Mutating a nanobody against a winged helix-turn-helix protein

The target is a winged helix-turn-helix domain-containing protein from Planctomycetia, possibly just one domain of it: MSAEIESHQVESIGVVAGVVWQYLSEHEPVTLSKLSREIEAPRDLVMQAVGWLGREGKIEFHQGSRSKLISLVKE

The binder is a nanobody (VHH) that starts as: QVQLQESGGGLVQAGGSLRLSCAVSGSTSDIFSLDWYRQAPGKQRELVASLSSFGGPTYADSVKGRFTITRDNAKNTVYLQMNSLKPEDTAVYYCHALRLERGSRLRLSAYWGQGTQVTVSS

Predicted structure:
Amino acid sequence: MSAEIESHQVESIGVVAGVVWQYLSEHEPVTLSKLSREIEAPRDLVMQAVGWLGREGKIEFHQGSRSKLISLVKE
Amino acid sequence: QVQLQESGGGLVQAGGSLRLSCAVSGSTSDIFSLDWYRQAPGKQRELVASLSSFGGPTYADSVKGRFTITRDNAKNTVYLQMNSLKPEDTAVYYCHALRLERGSRLRLSAYWGQGTQVTVSS
């Protein structure tokens, strides 16, 4: 039962967006590079998930000295 | 490990109601979503209702307005209130969870209950 379902757990943008959201809720602002390394999902899907969250107004961008950082919009 | 135990299934007449329960135990602190699926004989398992930490409830079109998914965090239990039941709702109903696994990388794992039979007579 469980093994047959696992193939779908990280494939959709929506599911991965939830994982990204959860990660960002627990961490200081992070680069996209680090975010991608910390989440076990295809890099392209992680980037699409960030785009989805950005479209929904859930992401803030912060300009660092050498790189852009992202975090969740504070409530 | 997460264990899921469904209850509340049974035989009910068309137009009737049932409330299914799913008790969640084990490593429950990182439950990302709790969901109900169903599988009728000879058909593929289908998502019925979903409740995630990320967003509000979602429902299959076939059950919208009739079914409601809720969660009691104090009891670690998710419910499916099924109203206006139809013979087409006859199926084994499965509780499903996605749990956030915190290894060297963050990922989701899926867990399933054993299922509970719902039979709606015409």

Numbering is sequential along each chain, with no antibody scheme. The site centres on the target helix carrying G18, V19, W21, Q22, Y23 and E26, plus the nearby stretch from R37 to E40. Binder F32 in CDR1 and F54 in CDR2 lie against the helix, while CDR3 spans both parts. All structures and effects on binding here are computed predictions, not measurements. Each trial mutates the current lead, the best design so far, and is compared with it.

In trial 1, the F54M+S109E change is predicted to help binding, and it becomes the current lead. In CDR2, F54 lay against target G18, W21 and L53, whereas the flexible methionine meets W21 and K58. The pose shifts, bringing binder F32 and S53 onto target W21 and binder L108 onto target V15. CDR3 position 109 has no stable contact either way, but the pair is not tested separately, so neither gets sole credit.

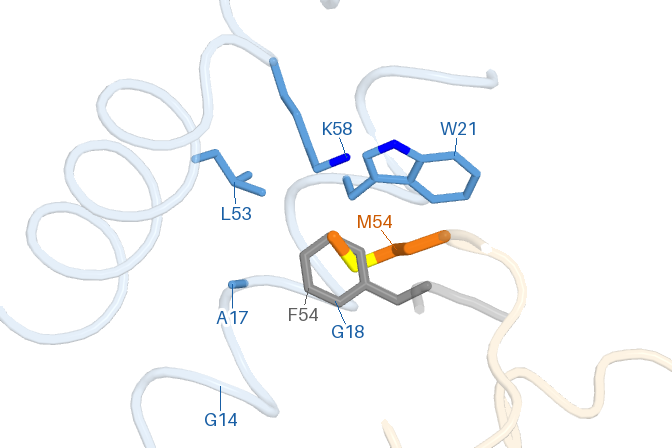
F54M near target G18, W21, L53 and K58, with the old side chain gray, the new one orange and target residues blue. Here and below, any dashes link polar atoms that lie close in one sampled model; the description keeps to bonds found in a majority of the models.

In trial 2, L106I+A110E sharply reduces predicted binding, leaving no reliable pose. CDR3 residue L106 rests on target V19 and Y23 and hydrogen bonds, backbone to backbone, with target E38 and E40, while binder A110 only grazes target Q9. Isoleucine branches next to the backbone and may disturb that pairing, though the glutamate could also contribute.

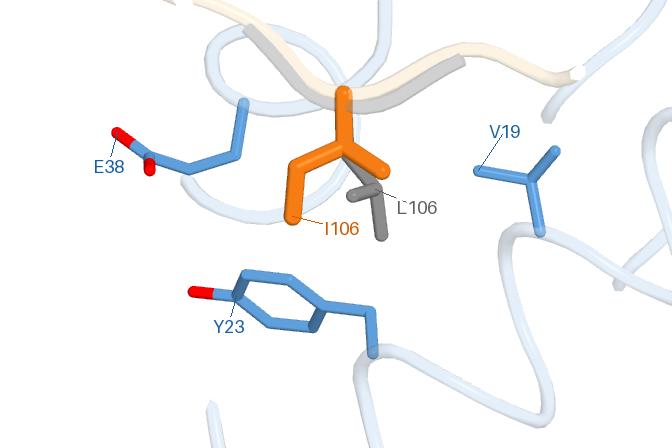
L106I beside target V19, Y23 and E38.

When S52T is introduced in trial 3, predicted binding is weakened. Neither serine nor threonine at this CDR2 position holds a lasting target contact, so the contacts don't explain the loss.

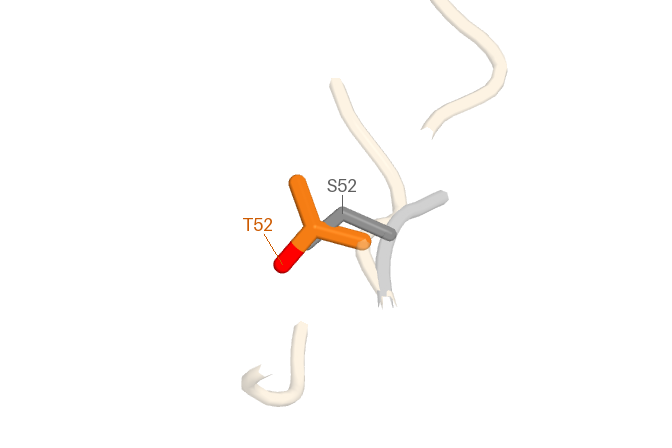
S52T, with no target residue close enough to draw.

Trial 4 is S104G+R105T: modelled binding deteriorates greatly, and no dependable complex emerges. In CDR3, S104 only brushes target E38, but R105 hydrogen bonds to the backbone of target R37 and I39 and lies along E38, I39 and E40. Threonine lacks the reach and charge that suit this acidic stretch, and glycine may loosen the loop. Either could be responsible.

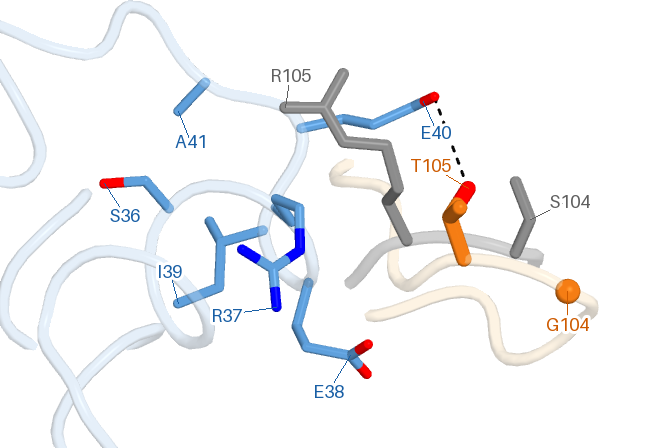
S104G+R105T beside target residues S36 through A41.

Under R107Y+L108K in trial 5, expected binding is far worse, with no trustworthy pose. In CDR3, R107 forms a salt bridge with target E40, and L108 covers target V15 and V19. The pair removes a favorable charge and puts another against hydrophobic valines, both plausible costs.

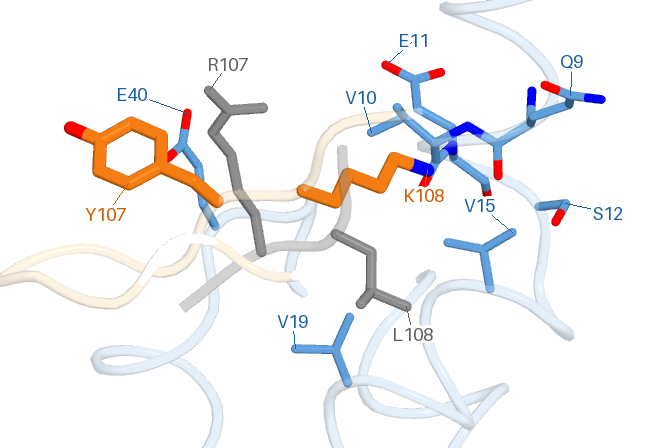
R107Y+L108K laid onto the earlier design's pose, near target V15, V19 and E40.

In trial 6, the L108H change is predicted to hurt binding. Histidine still touches target V15 and V19, but the pose moves: binder M54 trades target K58 for G18, and binder L98 reaches target V15. A polar ring is probably a poorer partner for these valines than leucine.

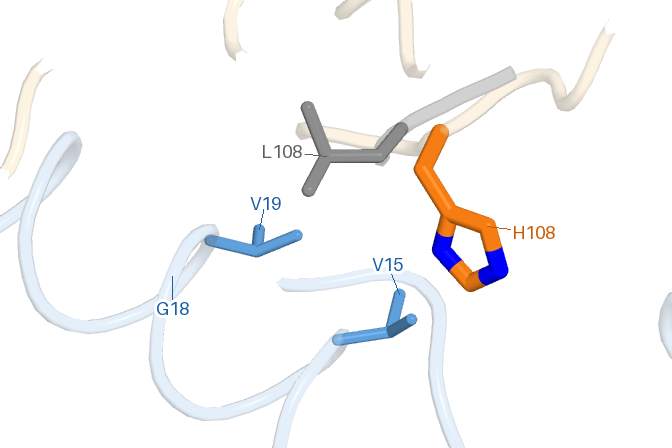
L108H near target V15, G18 and V19.

In trial 7, R102H+A110P greatly reduces predicted binding, and the complex cannot be placed with confidence. CDR3 residue R102 makes a salt bridge with target E26, which a shorter, mostly neutral histidine is unlikely to keep. Proline at binder 110, where alanine skims target Q9, could also distort the loop, so the cause is unresolved.

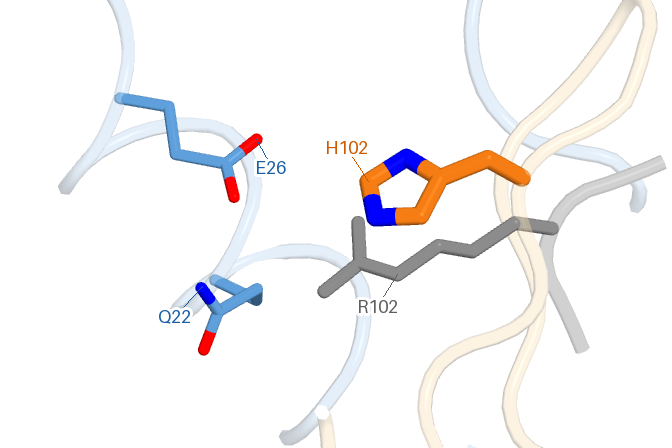
R102H near target Q22 and E26.

When S52T+L106Y is introduced in trial 8, predicted binding is improved, making this the current lead. Y106 keeps leucine's contacts with target V19 and Y23 and its backbone pairing with E38 and E40, while also reaching H27 and I39 and hydrogen bonding to E26. As the pose shifts, binder T52 and S33 settle on target V15, and binder F32 moves from target W21 to V19 and Q22. Binder S53 leaves target W21, and binder M54 leaves target K58. Since S52T alone did worse, the tyrosine is the likely driver.

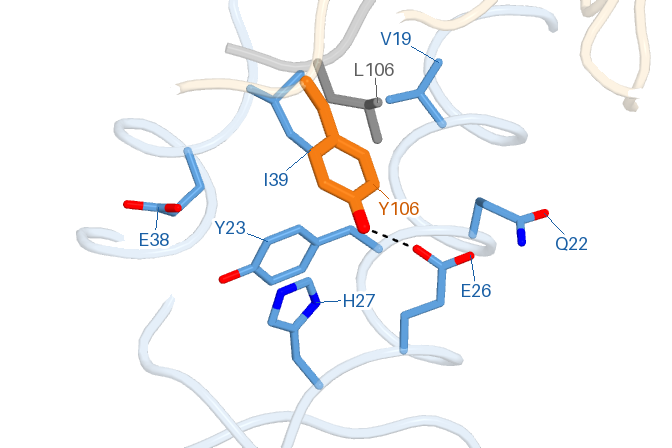
L106Y among target V19, Y23, E26, H27 and I39.

Trial 9 is Y106I: modelled binding drops steeply, with no credible pose. Isoleucine is hydrophobic, but probably too short to stretch from target V19 and Y23 to H27 and I39. Its branching may also strain the backbone pairing, which would fit trial 2.

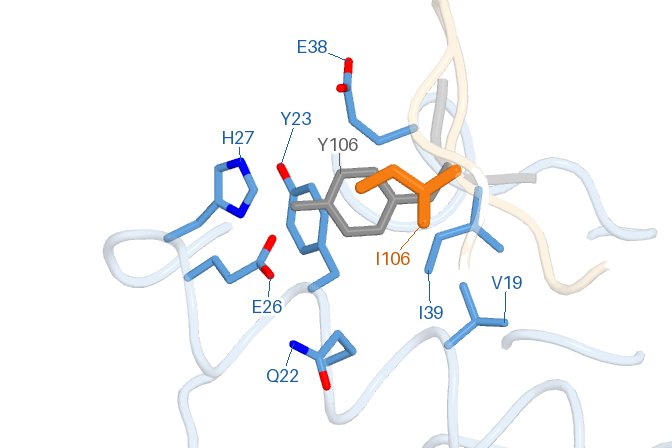
Y106I among target V19, Y23, E26, H27 and I39.

Under S53A in trial 10, expected binding is essentially unaffected, and the lead keeps serine. This CDR2 residue only grazes target G14, V15 and G18, and alanine still brushes the glycines, while binder M54 regains target K58. The hydroxyl seems to contribute little.

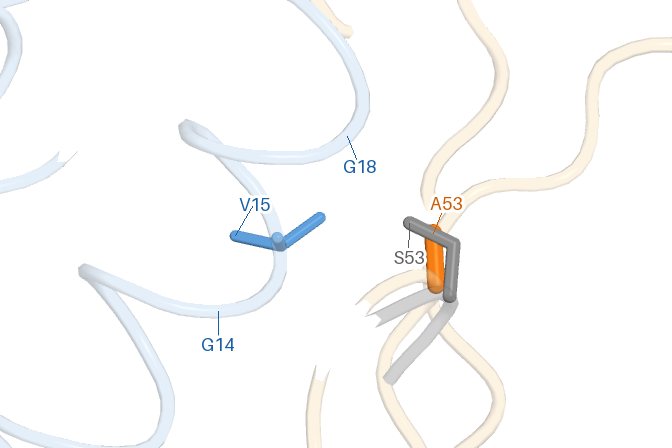
S53A near target G14, V15 and G18.

In trial 11, the F32L change is predicted to help binding and joins the current lead. In CDR1, leucine keeps phenylalanine's contacts with target G18 and V19 but gives up Q22, which now hydrogen bonds to binder R102. The smaller side chain may cover the helix adequately while freeing Q22 for a polar partner.

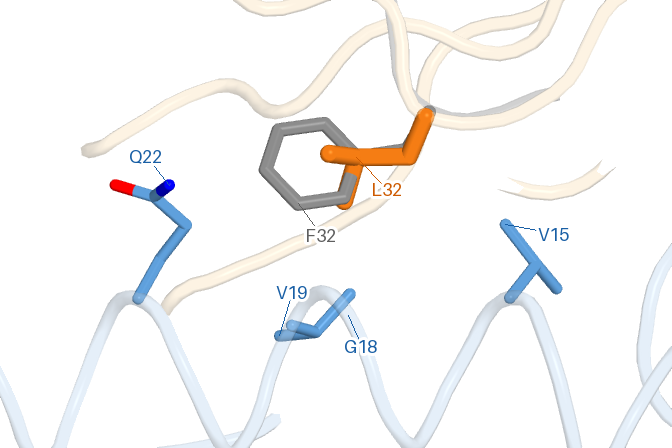
F32L near target V15, G18, V19 and Q22.

In trial 12, Y106L strongly reduces predicted binding. The original leucine retains target V19 and Y23 and the backbone pairing, but loses H27, I39 and the hydrogen bond to E26. Binder R102 also loses its bond to target Q22, and a new contact from framework L47 to target H8 does not compensate. Leucine served in the earlier designs, but this reversal supports the larger ring as the source of the gain in trial 8.

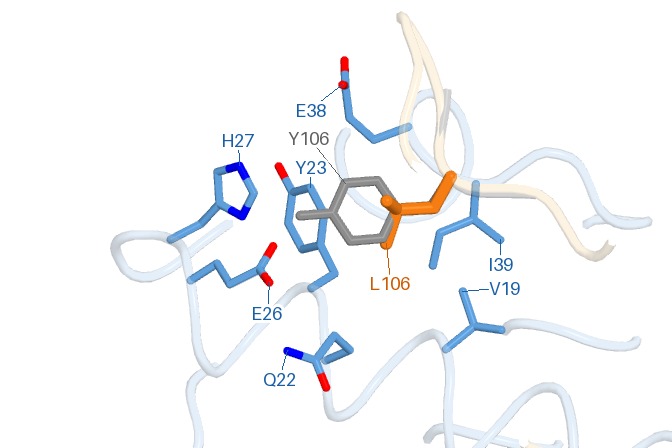
Y106L among target V19, Y23, E26, H27 and I39.

When Y106F is introduced in trial 13, predicted binding is left about the same, and tyrosine stays. Phenylalanine keeps the backbone pairing and contacts with target V19, Y23, H27 and I39, and adds Q22, while binder R102 presses against target E26. Losing the hydroxyl's bond to E26 costs little, suggesting that the ring does most of the work.

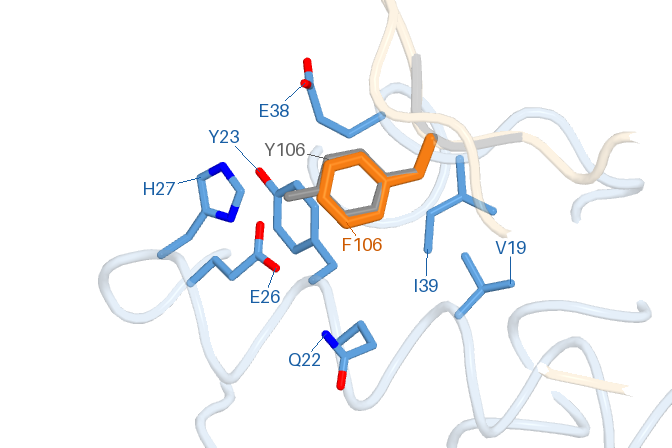
Y106F among target V19, Q22, Y23, E26, H27 and I39.

Trial 14 is R107F+E109W: modelled binding deteriorates. F107 lies against target E40 as arginine did, but offers it no opposite charge, and W109, like the glutamate, finds no stable partner. Binder T58 loses its packing against target E11, and binder R102 its bond to target Q22. The loss cannot be assigned to either mutation alone.

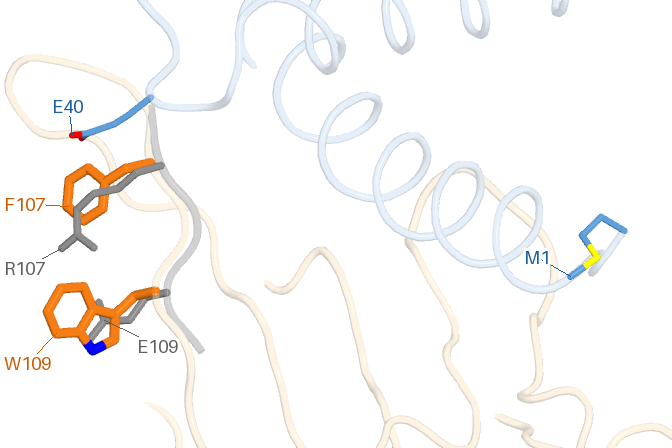
R107F+E109W with target M1 and E40.

Under T58Y+S104P in trial 15, expected binding is about level, so neither is kept. In CDR2, T58 touches and hydrogen bonds to target E11, and tyrosine exchanges that bond for contact with target V10. Binder P104 skims target E38 just as serine did. Both positions look tolerant, although opposing effects could cancel.

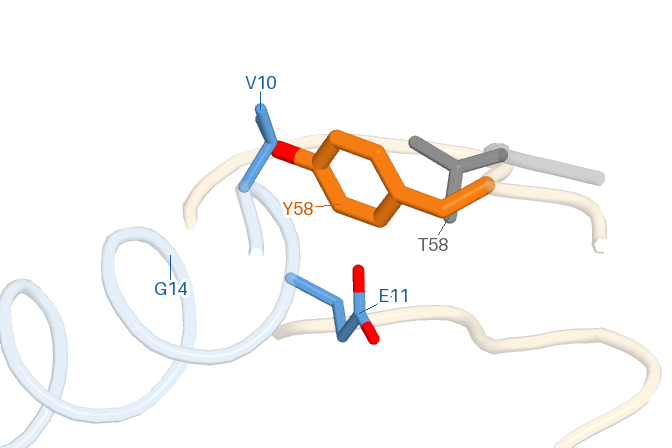
T58Y near target V10, E11 and G14.

In trial 16, the M54R+Y106I change is predicted to hurt binding badly, leaving no reliable pose. Binder M54 sits over target G14, A17, G18 and W21, a nonpolar surface that may not welcome a charge. But Y106I alone already did this much damage, so we learn little about the arginine.

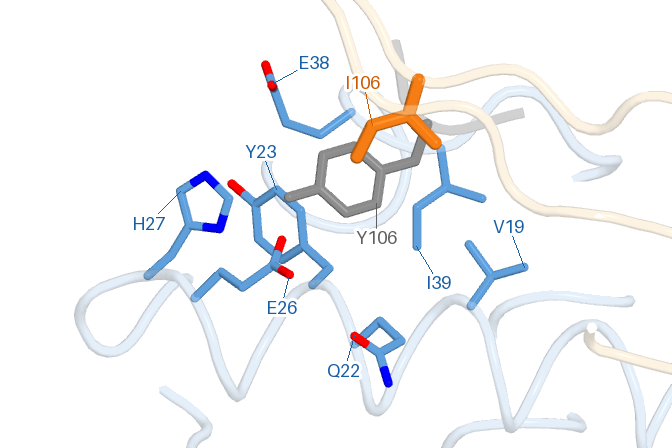
Y106I laid onto the earlier design's pose, among target V19, Y23, H27 and I39.

In trial 17, M54W does not appreciably alter predicted binding, and methionine stays. Tryptophan keeps target G14, A17 and W21, loses G18, and extends to W52, L53 and K58, while binder T52 gains target E11. There is evidently room for bulk here, but covering more surface brings no clear benefit.

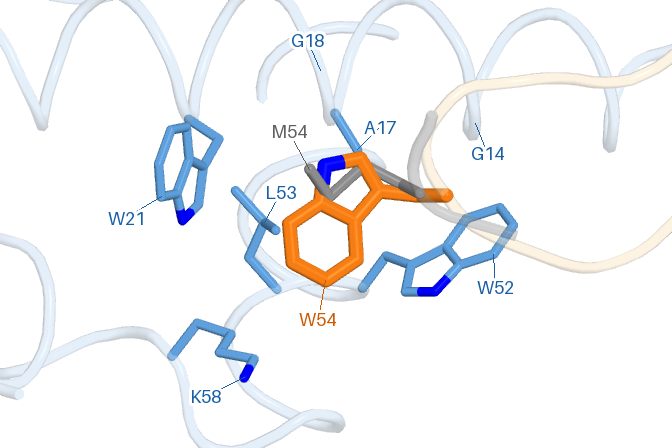
M54W near target G14, A17, W21, W52, L53 and K58.

When T58I is introduced in trial 18, predicted binding is essentially unchanged, and the lead stands. Isoleucine touches target V10 and E11 without threonine's hydrogen bond, and binder M54 picks up target L53. As with tyrosine here, the bond appears dispensable or is offset by packing.

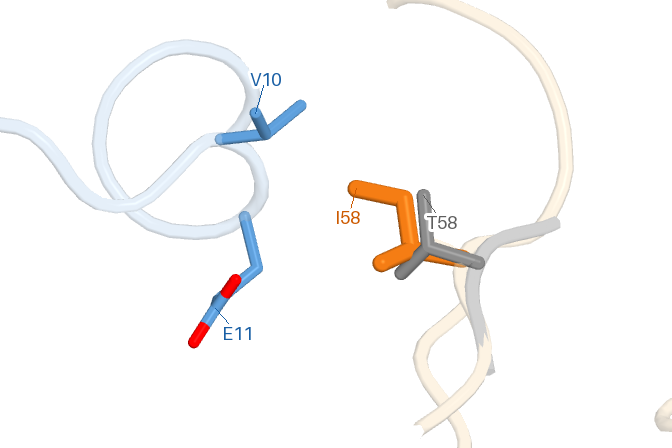
T58I near target V10 and E11.

Trial 19 is Y106K: modelled binding falls sharply, with no convincing pose. Lysine could in principle pair with target E26, but a thin, charged chain is probably a poor substitute for a ring lying against target V19, Y23, H27 and I39.

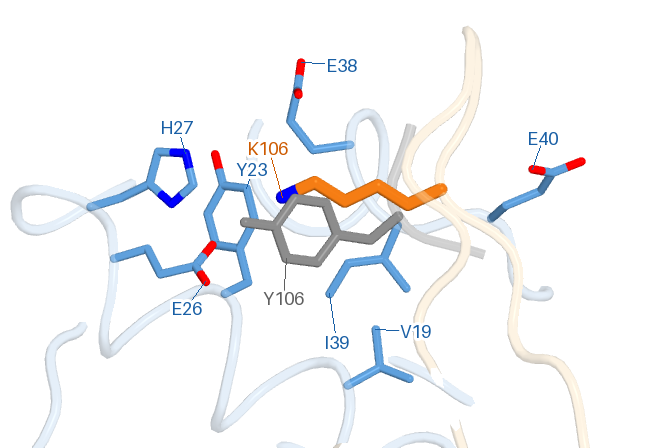
Y106K near target V19, Y23, E26, H27 and I39.

The best design overall is the lead from trial 11, carrying F32L+S52T+F54M+L106Y+S109E. It is predicted to bind far better than the start, with a confidently modelled interface: QVQLQESGGGLVQAGGSLRLSCAVSGSTSDILSLDWYRQAPGKQRELVASLTSMGGPTYADSVKGRFTITRDNAKNTVYLQMNSLKPEDTAVYYCHALRLERGSRYRLEAYWGQGTQVTVSS

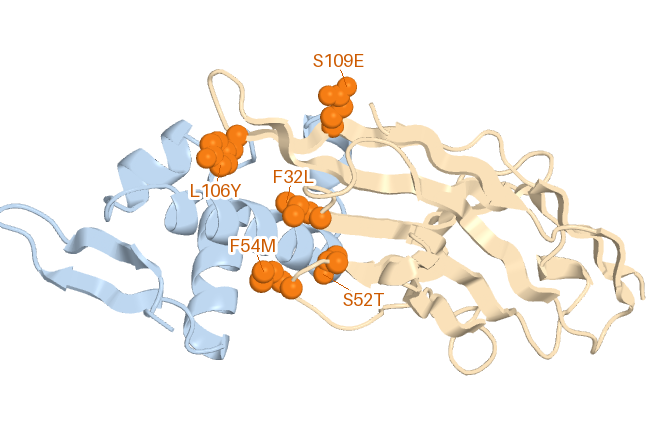
The whole final complex, with the target pale blue, the binder pale orange and side chains that differ from the start as orange spheres.

For this target, the predictions most clearly favor an aromatic ring at binder 106, tyrosine or phenylalanine, covering target V19, Y23, H27 and I39 while its backbone pairs with target E38 and E40. Leucine is much poorer there, and isoleucine and lysine are best avoided.

Along the helix they favor nonpolar side chains: leucine over phenylalanine at binder 32 against target G18 and V19, leucine over histidine at binder 108 against target V15 and V19, and methionine or tryptophan at binder 54 against target A17 and W21. Binder L98, L100 and T52 add to this surface, though the leucines were never varied and T52 came through only alongside Y106.

Around the acidic residues, the predictions favor keeping binder R102 by target Q22 and E26, and binder R105 and R107 by target E38 and E40. Every variant replacing one of these arginines did worse, although each carried a second mutation. Binder positions 53, 58 and 104 tolerate some change, but no substitution tried there is expected to strengthen binding.